User: The target is a glutathione S-transferase from Actinomycetes: MTFTADVLVHLCGAEQWAQARRDGAISPADGAEFIHLSSPGQVHLPANRLFRGRRDLVLLHIDPARLDAPVRWEPGVATDPESMLFPHLYGTLPVAAVTRVTAYPPDPDGGFAPIGPAQGPSPEST

The starting design is a 70-residue minibinder: SREERIARKKVDEFEAEWELIRKEKPLDRGWAHELKDSVKYRAEEVEGKYPELYERLLKLVAEIAEALRQ

A model of the two together, with the target as the first chain:
């Protein structure tokens, strides 16, 4: 297994991460019930959909065992196929759950490439 | 120009994404906030270069912000 369901990621701006470190956590956006997370193999999808061209993004690598709130696997938008599920965290994301932070810059055309697996054999192309 | 055509396509894509999000019930407020921030980021990049595209992006920010006030 090149990566496991035991690793989740959260895509946010570097300034949002800096604020989260000061607060101790990231809370759902004003009025939202949950925080959008992704598996590592999925994260380029919301990046390209919602963050195209942003040059200030980081990936927060998350140990789900350190989360106190439930994670539900649900469609990213209501019209997504039921087979395309994303993890939604129904509560706060504690900074202590973040085990690694990496930059996630776009390609020169503003698109985001898939990230490779954290370990194990990789596909020959990325 | 080729540069303007590429920029216009990106604006088209943001407008299309908002159409999907705004129709959800309930509104996915997390993604609406993220999209609004990304549209603002792009508006800053085209400001002074492509006035029509800049105006469309500012209008889109306003539409998203209005939806979030509910």
């Amino acid at each position: 297994m090149t990566f496991t369901a035991d690793v989740l990621v959260h895509l946010c701006g570097a300034e949002q991460w800096a604020q989260a470190r000061r607060d101790g956590a990231i809370s759902p956006a004003d009025g939202a019930e949950f925080i959008h997370l992704s598996s590592p193999g999925q994260v380029h999808l919301p990046a390209n959909r919602l963050f195209r061209g942003r040059r200030d993004l980081v990936l927060l690598h998350i140990d789900p065992a350190r989360l106190d709130a439930p994670v539900r696997w649900e469609p990213g938008v209501a019209t997504d196929p039921e087979s395309m599920l994303f993890p939604h965290l129904y509560g706060t994301l504690p900074v202590a759950a973040v085990t690694r932070v990496t930059a996630y810059p776009p390609d020169p055309d503003g698109g985001f490439a898939p990230i490779g697996p954290a370990q194990g054999p990789s596909p020959e192309s990325t | 120009s080729r540069e303007e055509r590429i920029a216009r396509k990106k604006v088209d894509e943001f407008e299309a994404e908002w159409e999907l999000i705004r129709k959800e019930k309930p509104l996915d407020r997390g993604w609406a906030h993220e999209l609004k921030d990304s549209v603002k980021y792009r508006a800053e990049e085209v400001e002074g270069k492509y006035p029509e595209l800049y105006e469309r992006l500012l209008k889109l920010v306003a539409e998203i912000a209005e939806a979030l006030r509910q």

Where does it sit?

Advisor: Two binder helices and their connecting loop lie against a target helix bearing Arg49 and Leu50, and against neighbouring target loops that include Ala29 to His36 and Phe51 to Asp56. The site mixes hydrophobic side chains, exposed backbone and several arginines. All structures and outcomes here are computed predictions, untested by experiment. Each trial changes the working design, meaning the best so far, and is compared with it.

User: Binder His33, in the second helix, rests against target Ala29 and hydrogen-bonds to the backbone of target Asp30. Is His33Met predicted to be a stronger or weaker binder?

Advisor: Much weaker in the prediction, so histidine stays. The variant cannot be placed reliably on the target, leaving no contacts to interpret. Perhaps a flexible chain is a poor substitute for a flat ring here.

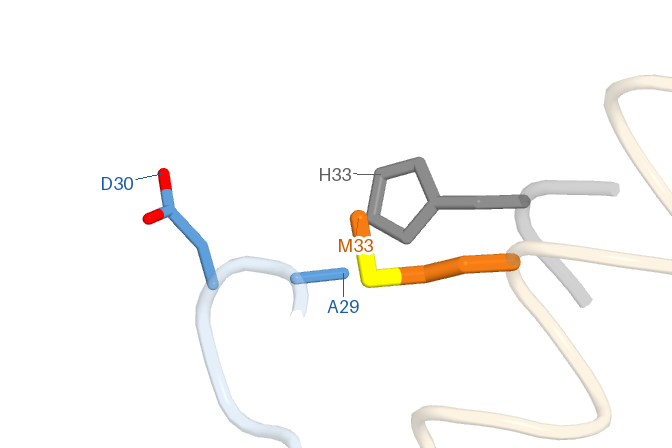
His33Met near target Ala29 and Asp30, with the old side chain gray, the new one orange and target residues blue. Each close-up shows one of several predicted models, with close polar atoms joined by dashes; the text counts only contacts that most of the models share.

User: In the first helix, binder Glu13 forms a salt bridge with target Arg52. Does Glu13Lys enhance predicted binding?

Advisor: No, it sharply reduces predicted binding and is discarded. No dependable binding arrangement emerges. The likely cause is that reversing the charge turns attraction to the arginine into repulsion.

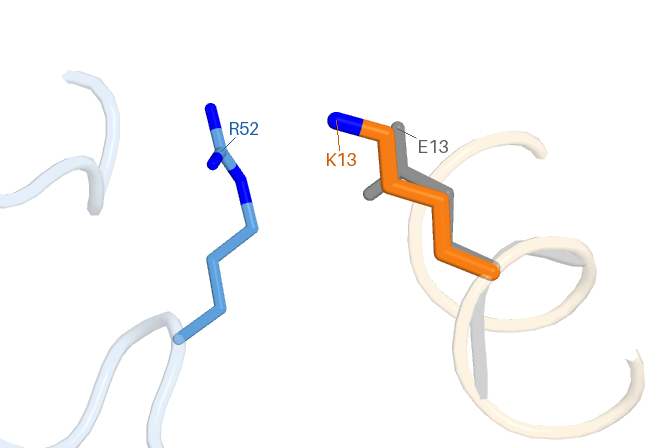
Glu13Lys beside target Arg52, with the variant laid onto the earlier design's pose.

User: One turn along, binder Glu17 lies against target Arg49 and Leu50, making a salt bridge with the arginine. Is it correct to expect Glu17Asn to outperform the working design?

Advisor: No, it is predicted to underperform, and Glu17 remains. The variant's position on the target is uncertain, but the shorter, neutral asparagine cannot form that salt bridge, which plausibly accounts for the loss.

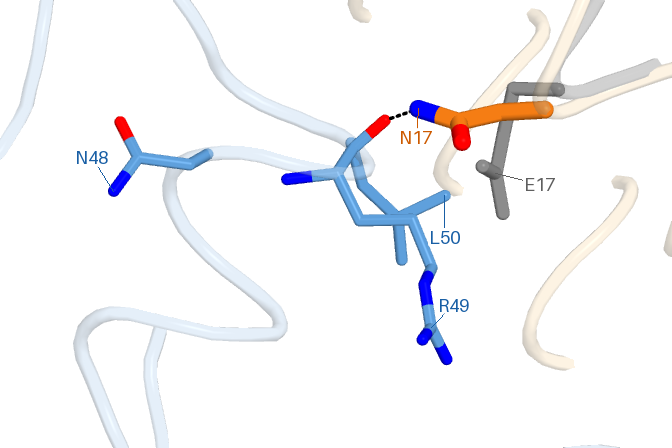
Glu17Asn with target Asn48, Arg49 and Leu50.

User: Binder Tyr41, in the second helix, leans on target Arg54 and hydrogen-bonds to the backbone of target Arg55. Is modelled binding enhanced by Tyr41Phe?

Advisor: No, modelled binding is diminished, so tyrosine stays. Phenylalanine still meets Arg54 but lacks the hydroxyl for the backbone bond. Binder Arg29 gains a hydrogen bond to the backbone of target Gly31, apparently too little compensation.

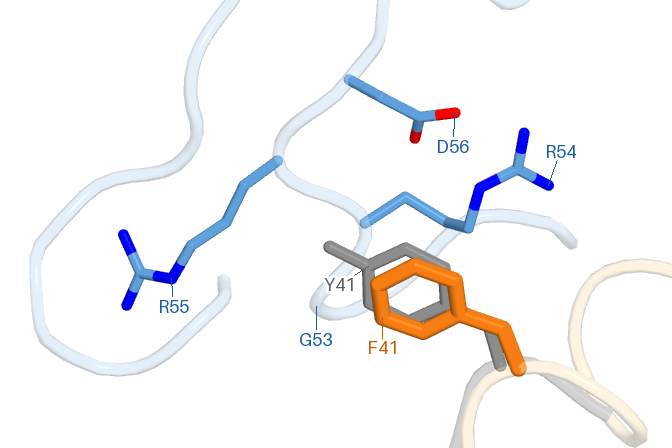
Tyr41Phe beside the target stretch from Gly53 to Asp56.

User: Binder Ile21, in the first helix, only grazes target Leu50. So if I introduce Ile21Leu, does predicted binding go down?

Advisor: No, it is predicted to go up, and Leu21 enters the working design. Leucine also just brushes Leu50, so the contacts do not explain the gain. Its greater preference for helices may contribute.

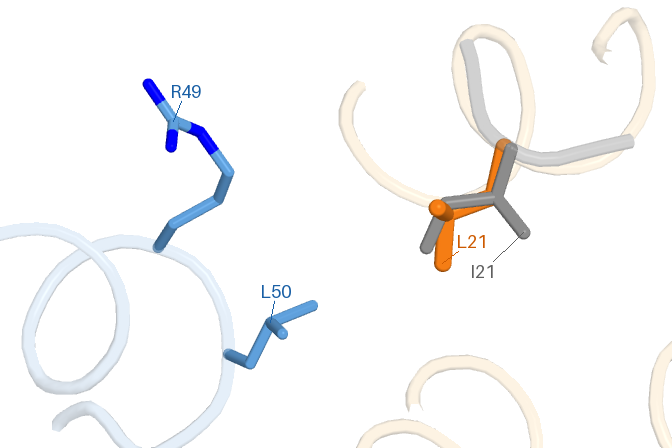
Ile21Leu with target Arg49 and Leu50.

User: In this working design, binder Lys10 in the first helix lightly touches target Asp109 and Gly110. Should I expect Lys10Glu to bind more strongly or more weakly?

Advisor: Much more strongly, by prediction, and Glu10 is carried forward alongside Leu21. The new side chain settles against target Arg52, though without a salt bridge. The benefit probably comes from that packing and from removing a positive charge near the arginine.

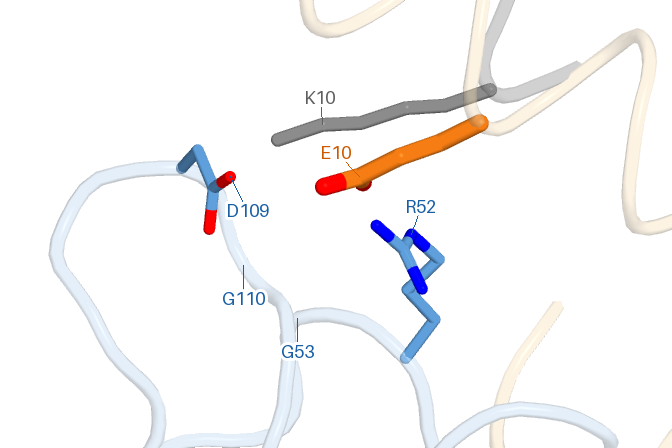
Lys10Glu among target Arg52, Gly53, Asp109 and Gly110.

User: Binder Asp37, in the second helix, scarcely reaches target Arg54. Does Asp37Glu enhance computed binding?

Advisor: No, computed binding is essentially unaltered, and Asp37 stays. Despite its extra length, glutamate also makes only glancing contact with the arginine.

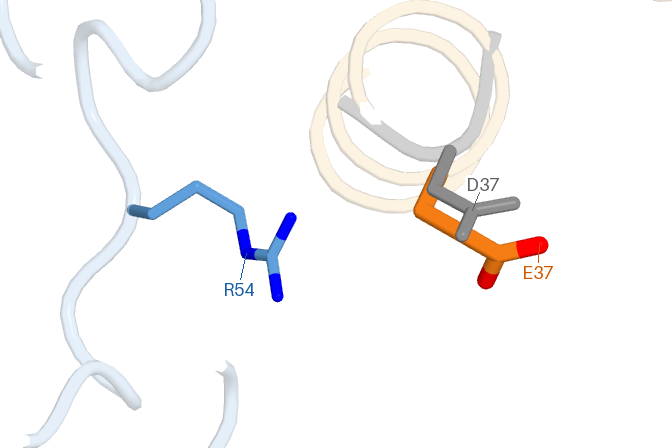
Asp37Glu next to target Arg54.

User: Binder Glu34, in the same helix, sits against target Phe51. Is it correct to say that Glu34Arg outperforms the working design in the predictions?

Advisor: No, it is predicted to underperform badly and is dropped. Arginine keeps the Phe51 contact and adds a hydrogen bond to the backbone of target Leu11. However, binder Ser38 loses its hydrogen bond and packing with target Arg54, while binder Arg42 is no longer near the like charge of target Arg55. The larger, positive side chain may shift the helix at a net cost.

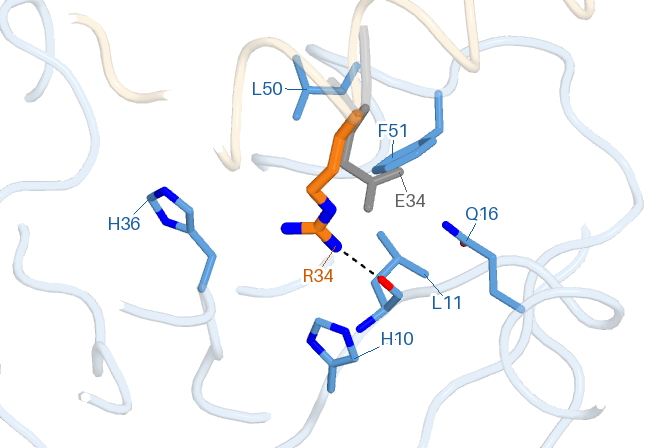
Glu34Arg with target residues including Leu11, His36, Leu50 and Phe51.

User: Early in the second helix, binder Arg29 hydrogen-bonds to the backbone of target Asp30 and lies across target Gly31 and Ala32. Is predicted binding enhanced by Arg29Lys?

Advisor: No, it is predicted to be about the same, so Arg29 remains. Lysine loses the hydrogen bond but still covers Gly31 and Ala32, and binder His33 gains packing against target Asp30. The lost bond seems dispensable.

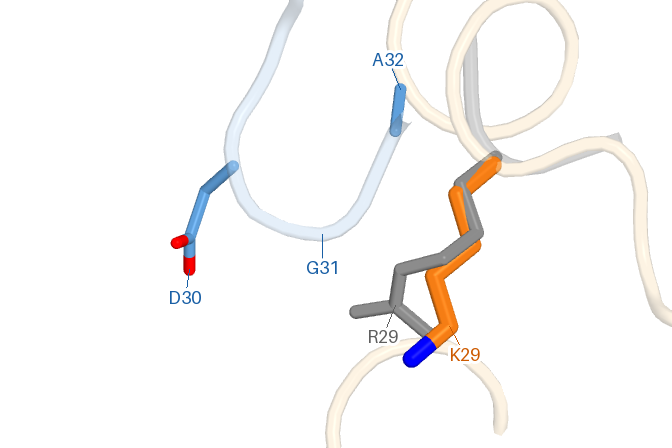
Arg29Lys beside target Asp30, Gly31 and Ala32.

User: So if I introduce Arg29Met, removing the charge beside those same target residues, does modelled binding go down?

Advisor: No, modelled binding holds steady, and the working design is unchanged. Methionine also rests on target Gly31 and Ala32. Taken together, the two changes suggest that a long side chain covering this loop suffices, charged or not.

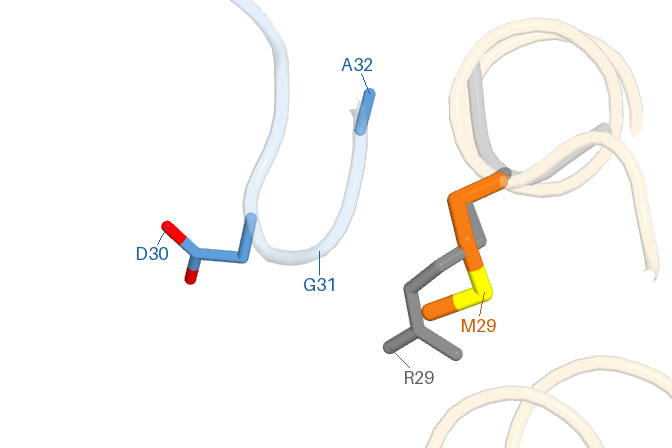
Arg29Met beside target Asp30, Gly31 and Ala32.

User: Asp28, in the binder's connecting loop, touches target His36 and hydrogen-bonds to it. Is Asp28Ser expected to be a stronger or weaker binder?

Advisor: It is expected to be far weaker, so Asp28 stays. Serine holds no lasting contact with the target, although binder Trp31 picks up one with target Arg49. A short, neutral hydroxyl side chain probably cannot replace the carboxylate as the histidine's partner.

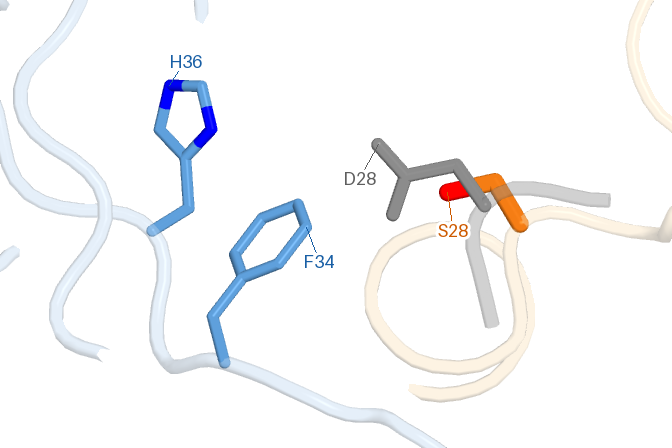
Asp28Ser with target Phe34 and His36.

User: Binder Leu21 just skims target Leu50. Does Leu21Met enhance predicted binding?

Advisor: No, predicted binding is much the same, and leucine is retained. Methionine's contact with Leu50 is equally faint, so its longer reach appears to add nothing.

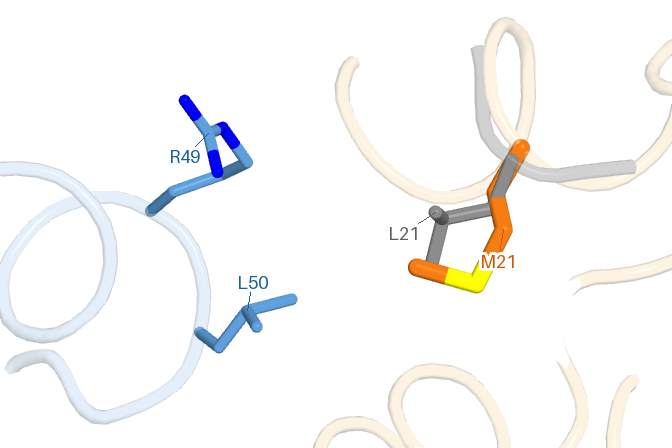
Leu21Met near target Arg49 and Leu50.

User: Binder Phe14, in the first helix, presses against target Arg52. Is it correct to expect Phe14Ile to outperform the working design?

Advisor: No, it is computed to underperform and is set aside. Isoleucine has no persistent target contact. Packing also disappears between binder Glu10 and target Arg52, and between binder Ser38 and target Arg54. Binder Arg42 leaves target Arg55 and bonds to the backbone of Arg52. The aromatic ring may help hold Arg52 where its other partners can reach it.

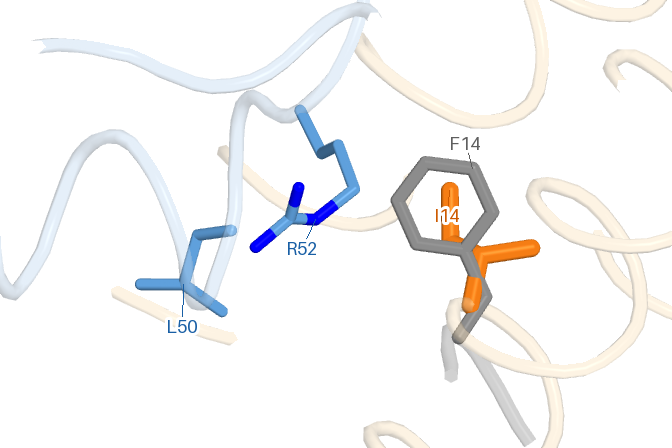
Phe14Ile with target Leu50 and Arg52.

User: Is modelled binding enhanced by Phe14Leu, another replacement for the ring against target Arg52?

Advisor: No, modelled binding is diminished, and Phe14 stays. Leucine likewise fails to keep hold of the target. Hydrophobicity alone thus seems insufficient, which fits the general tendency of arginine to lie against aromatic faces.

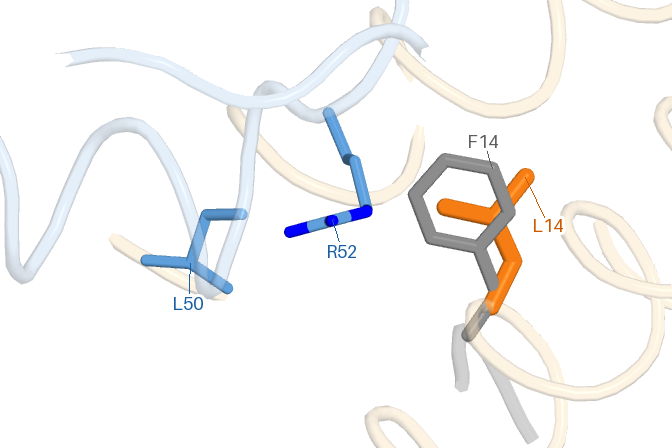
Phe14Leu with target Leu50 and Arg52.

User: Binder Gly30, in the second helix, makes marginal contact with target Ala29 and Ala32. If I introduce Gly30Ser, does predicted binding go down?

Advisor: Yes, it is predicted to drop, so glycine stays. Serine hydrogen-bonds to the backbone of target Phe34, while binder Arg29 loses its bond to the backbone of target Asp30. Losing that bond was tolerated earlier, so the likelier problem may be that even a small side chain disturbs the fit here.

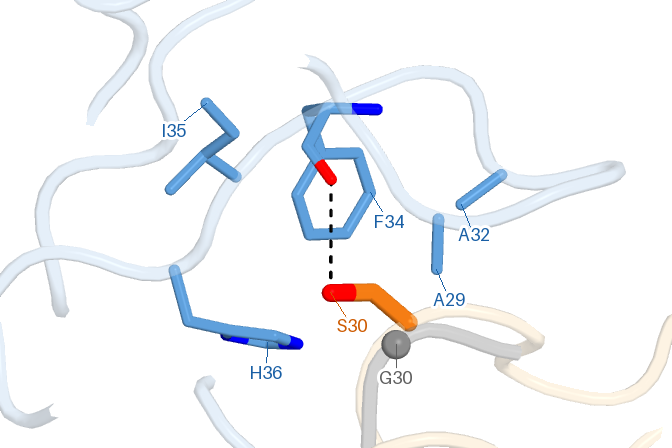
Gly30Ser among target Ala29, Ala32, Phe34, Ile35 and His36.

User: Binder Tyr41 now contacts target Arg54 and Asp56, and still bonds to the backbone of target Arg55. Is Tyr41Glu predicted to bind more strongly or more weakly?

Advisor: Far more weakly in the prediction, and it is not kept. Glutamate forms a salt bridge with Arg54 but sits near the negative Asp56. Binder Glu45 also loses its salt bridge with target Arg55, and binder Arg42 is no longer close to that residue. Repulsion and the lost interactions probably outweigh the new charge pair.

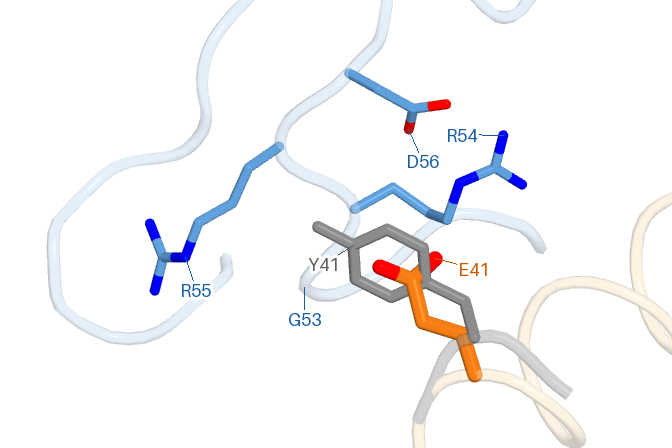
Tyr41Glu beside target Gly53, Arg54, Arg55 and Asp56.

User: Binder His33 still meets target Ala29 and bonds to the backbone of target Asp30. Does His33Phe enhance computed binding?

Advisor: No, computed binding is about level, so histidine remains. Phenylalanine lies against both residues without the hydrogen bond. Given how poorly methionine fares, the flat ring appears to matter more than the bond.

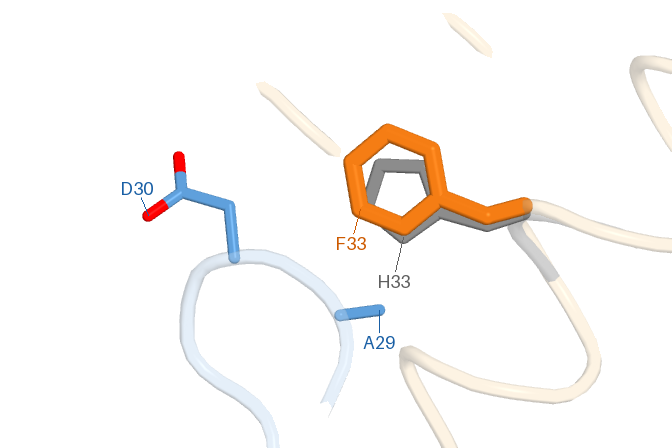
His33Phe near target Ala29 and Asp30.

User: Binder Glu10 rests against target Arg52. Is it correct to say that Glu10Ile outperforms the working design in predicted binding?

Advisor: Correct, it is predicted to do better, and Ile10 is adopted. Isoleucine also lies against Arg52, and binder Arg42 gains a hydrogen bond to the backbone of target Gly53. A negative charge is evidently unnecessary here. Both improvements at this position fit the idea that it favors packing against the arginine without a positive charge.

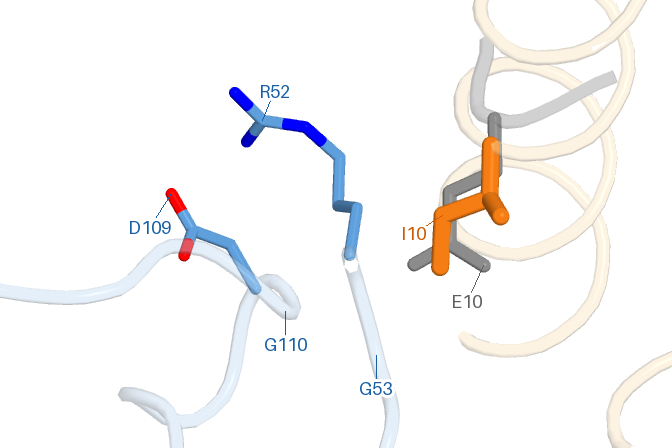
Glu10Ile among target Arg52, Gly53, Asp109 and Gly110.

User: Binder Asp37 still only brushes target Arg54. So if I introduce Asp37Ala, does modelled binding go down?

Advisor: No, modelled binding holds steady, and Asp37 is left in place. Alanine hardly meets Arg54 either. With glutamate also making little difference, neither charge nor length seems important here.

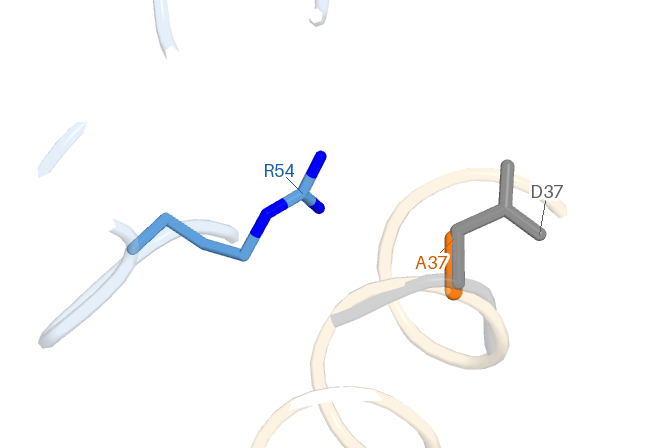
Asp37Ala next to target Arg54.

User: Which design comes out best overall?

Advisor: The one carrying Ile21Leu and Lys10Ile, the latter reached by way of glutamate. It is predicted to bind far better than the start, and its interface is modelled with confidence.

Its sequence is: SREERIARKIVDEFEAEWELLRKEKPLDRGWAHELKDSVKYRAEEVEGKYPELYERLLKLVAEIAEALRQ

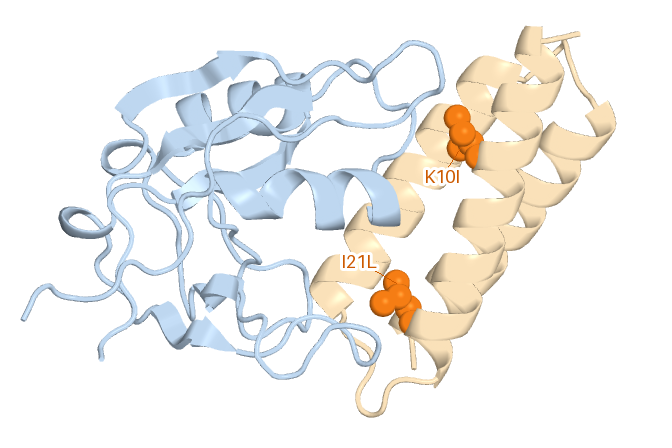
The whole final complex, with the target pale blue, the binder pale orange and the side chains that differ from the start as orange spheres.

User: What does this target want from a binder?

Advisor: The predictions favor surrounding its arginines with both acidic partners and packing surfaces. On the binder's first helix, Glu13 pairs with target Arg52 while nonpolar Ile10 and aromatic Phe14 lie against it, and binder Glu17 pairs with target Arg49. Leucine or methionine suits binder position 21.

In the binder's loop, they favor Asp28 as a hydrogen-bonding partner for target His36. Along the second helix, they favor glycine at 30, a ring at 33, glutamate over arginine at 34, and tyrosine at 41, whose ring meets target Arg54 and whose hydroxyl can reach the target backbone. Binder Trp31 and Leu35 cover target Leu50, binder Ser38 bonds to target Arg54 and the Leu50 backbone, and binder Glu45 pairs with target Arg55, though no trial tests these directly. Binder position 29 tolerates other long side chains, and 37 accepts glutamate or alanine.

The predictions disfavor positive charge at binder positions 10, 13 and 34, short neutral replacements for the acids at 17 and 28, serine at 30, and loss of the rings at 14, 33 and 41. They also caution against judging a change by one new hydrogen bond or salt bridge, since it can come at the cost of contacts elsewhere.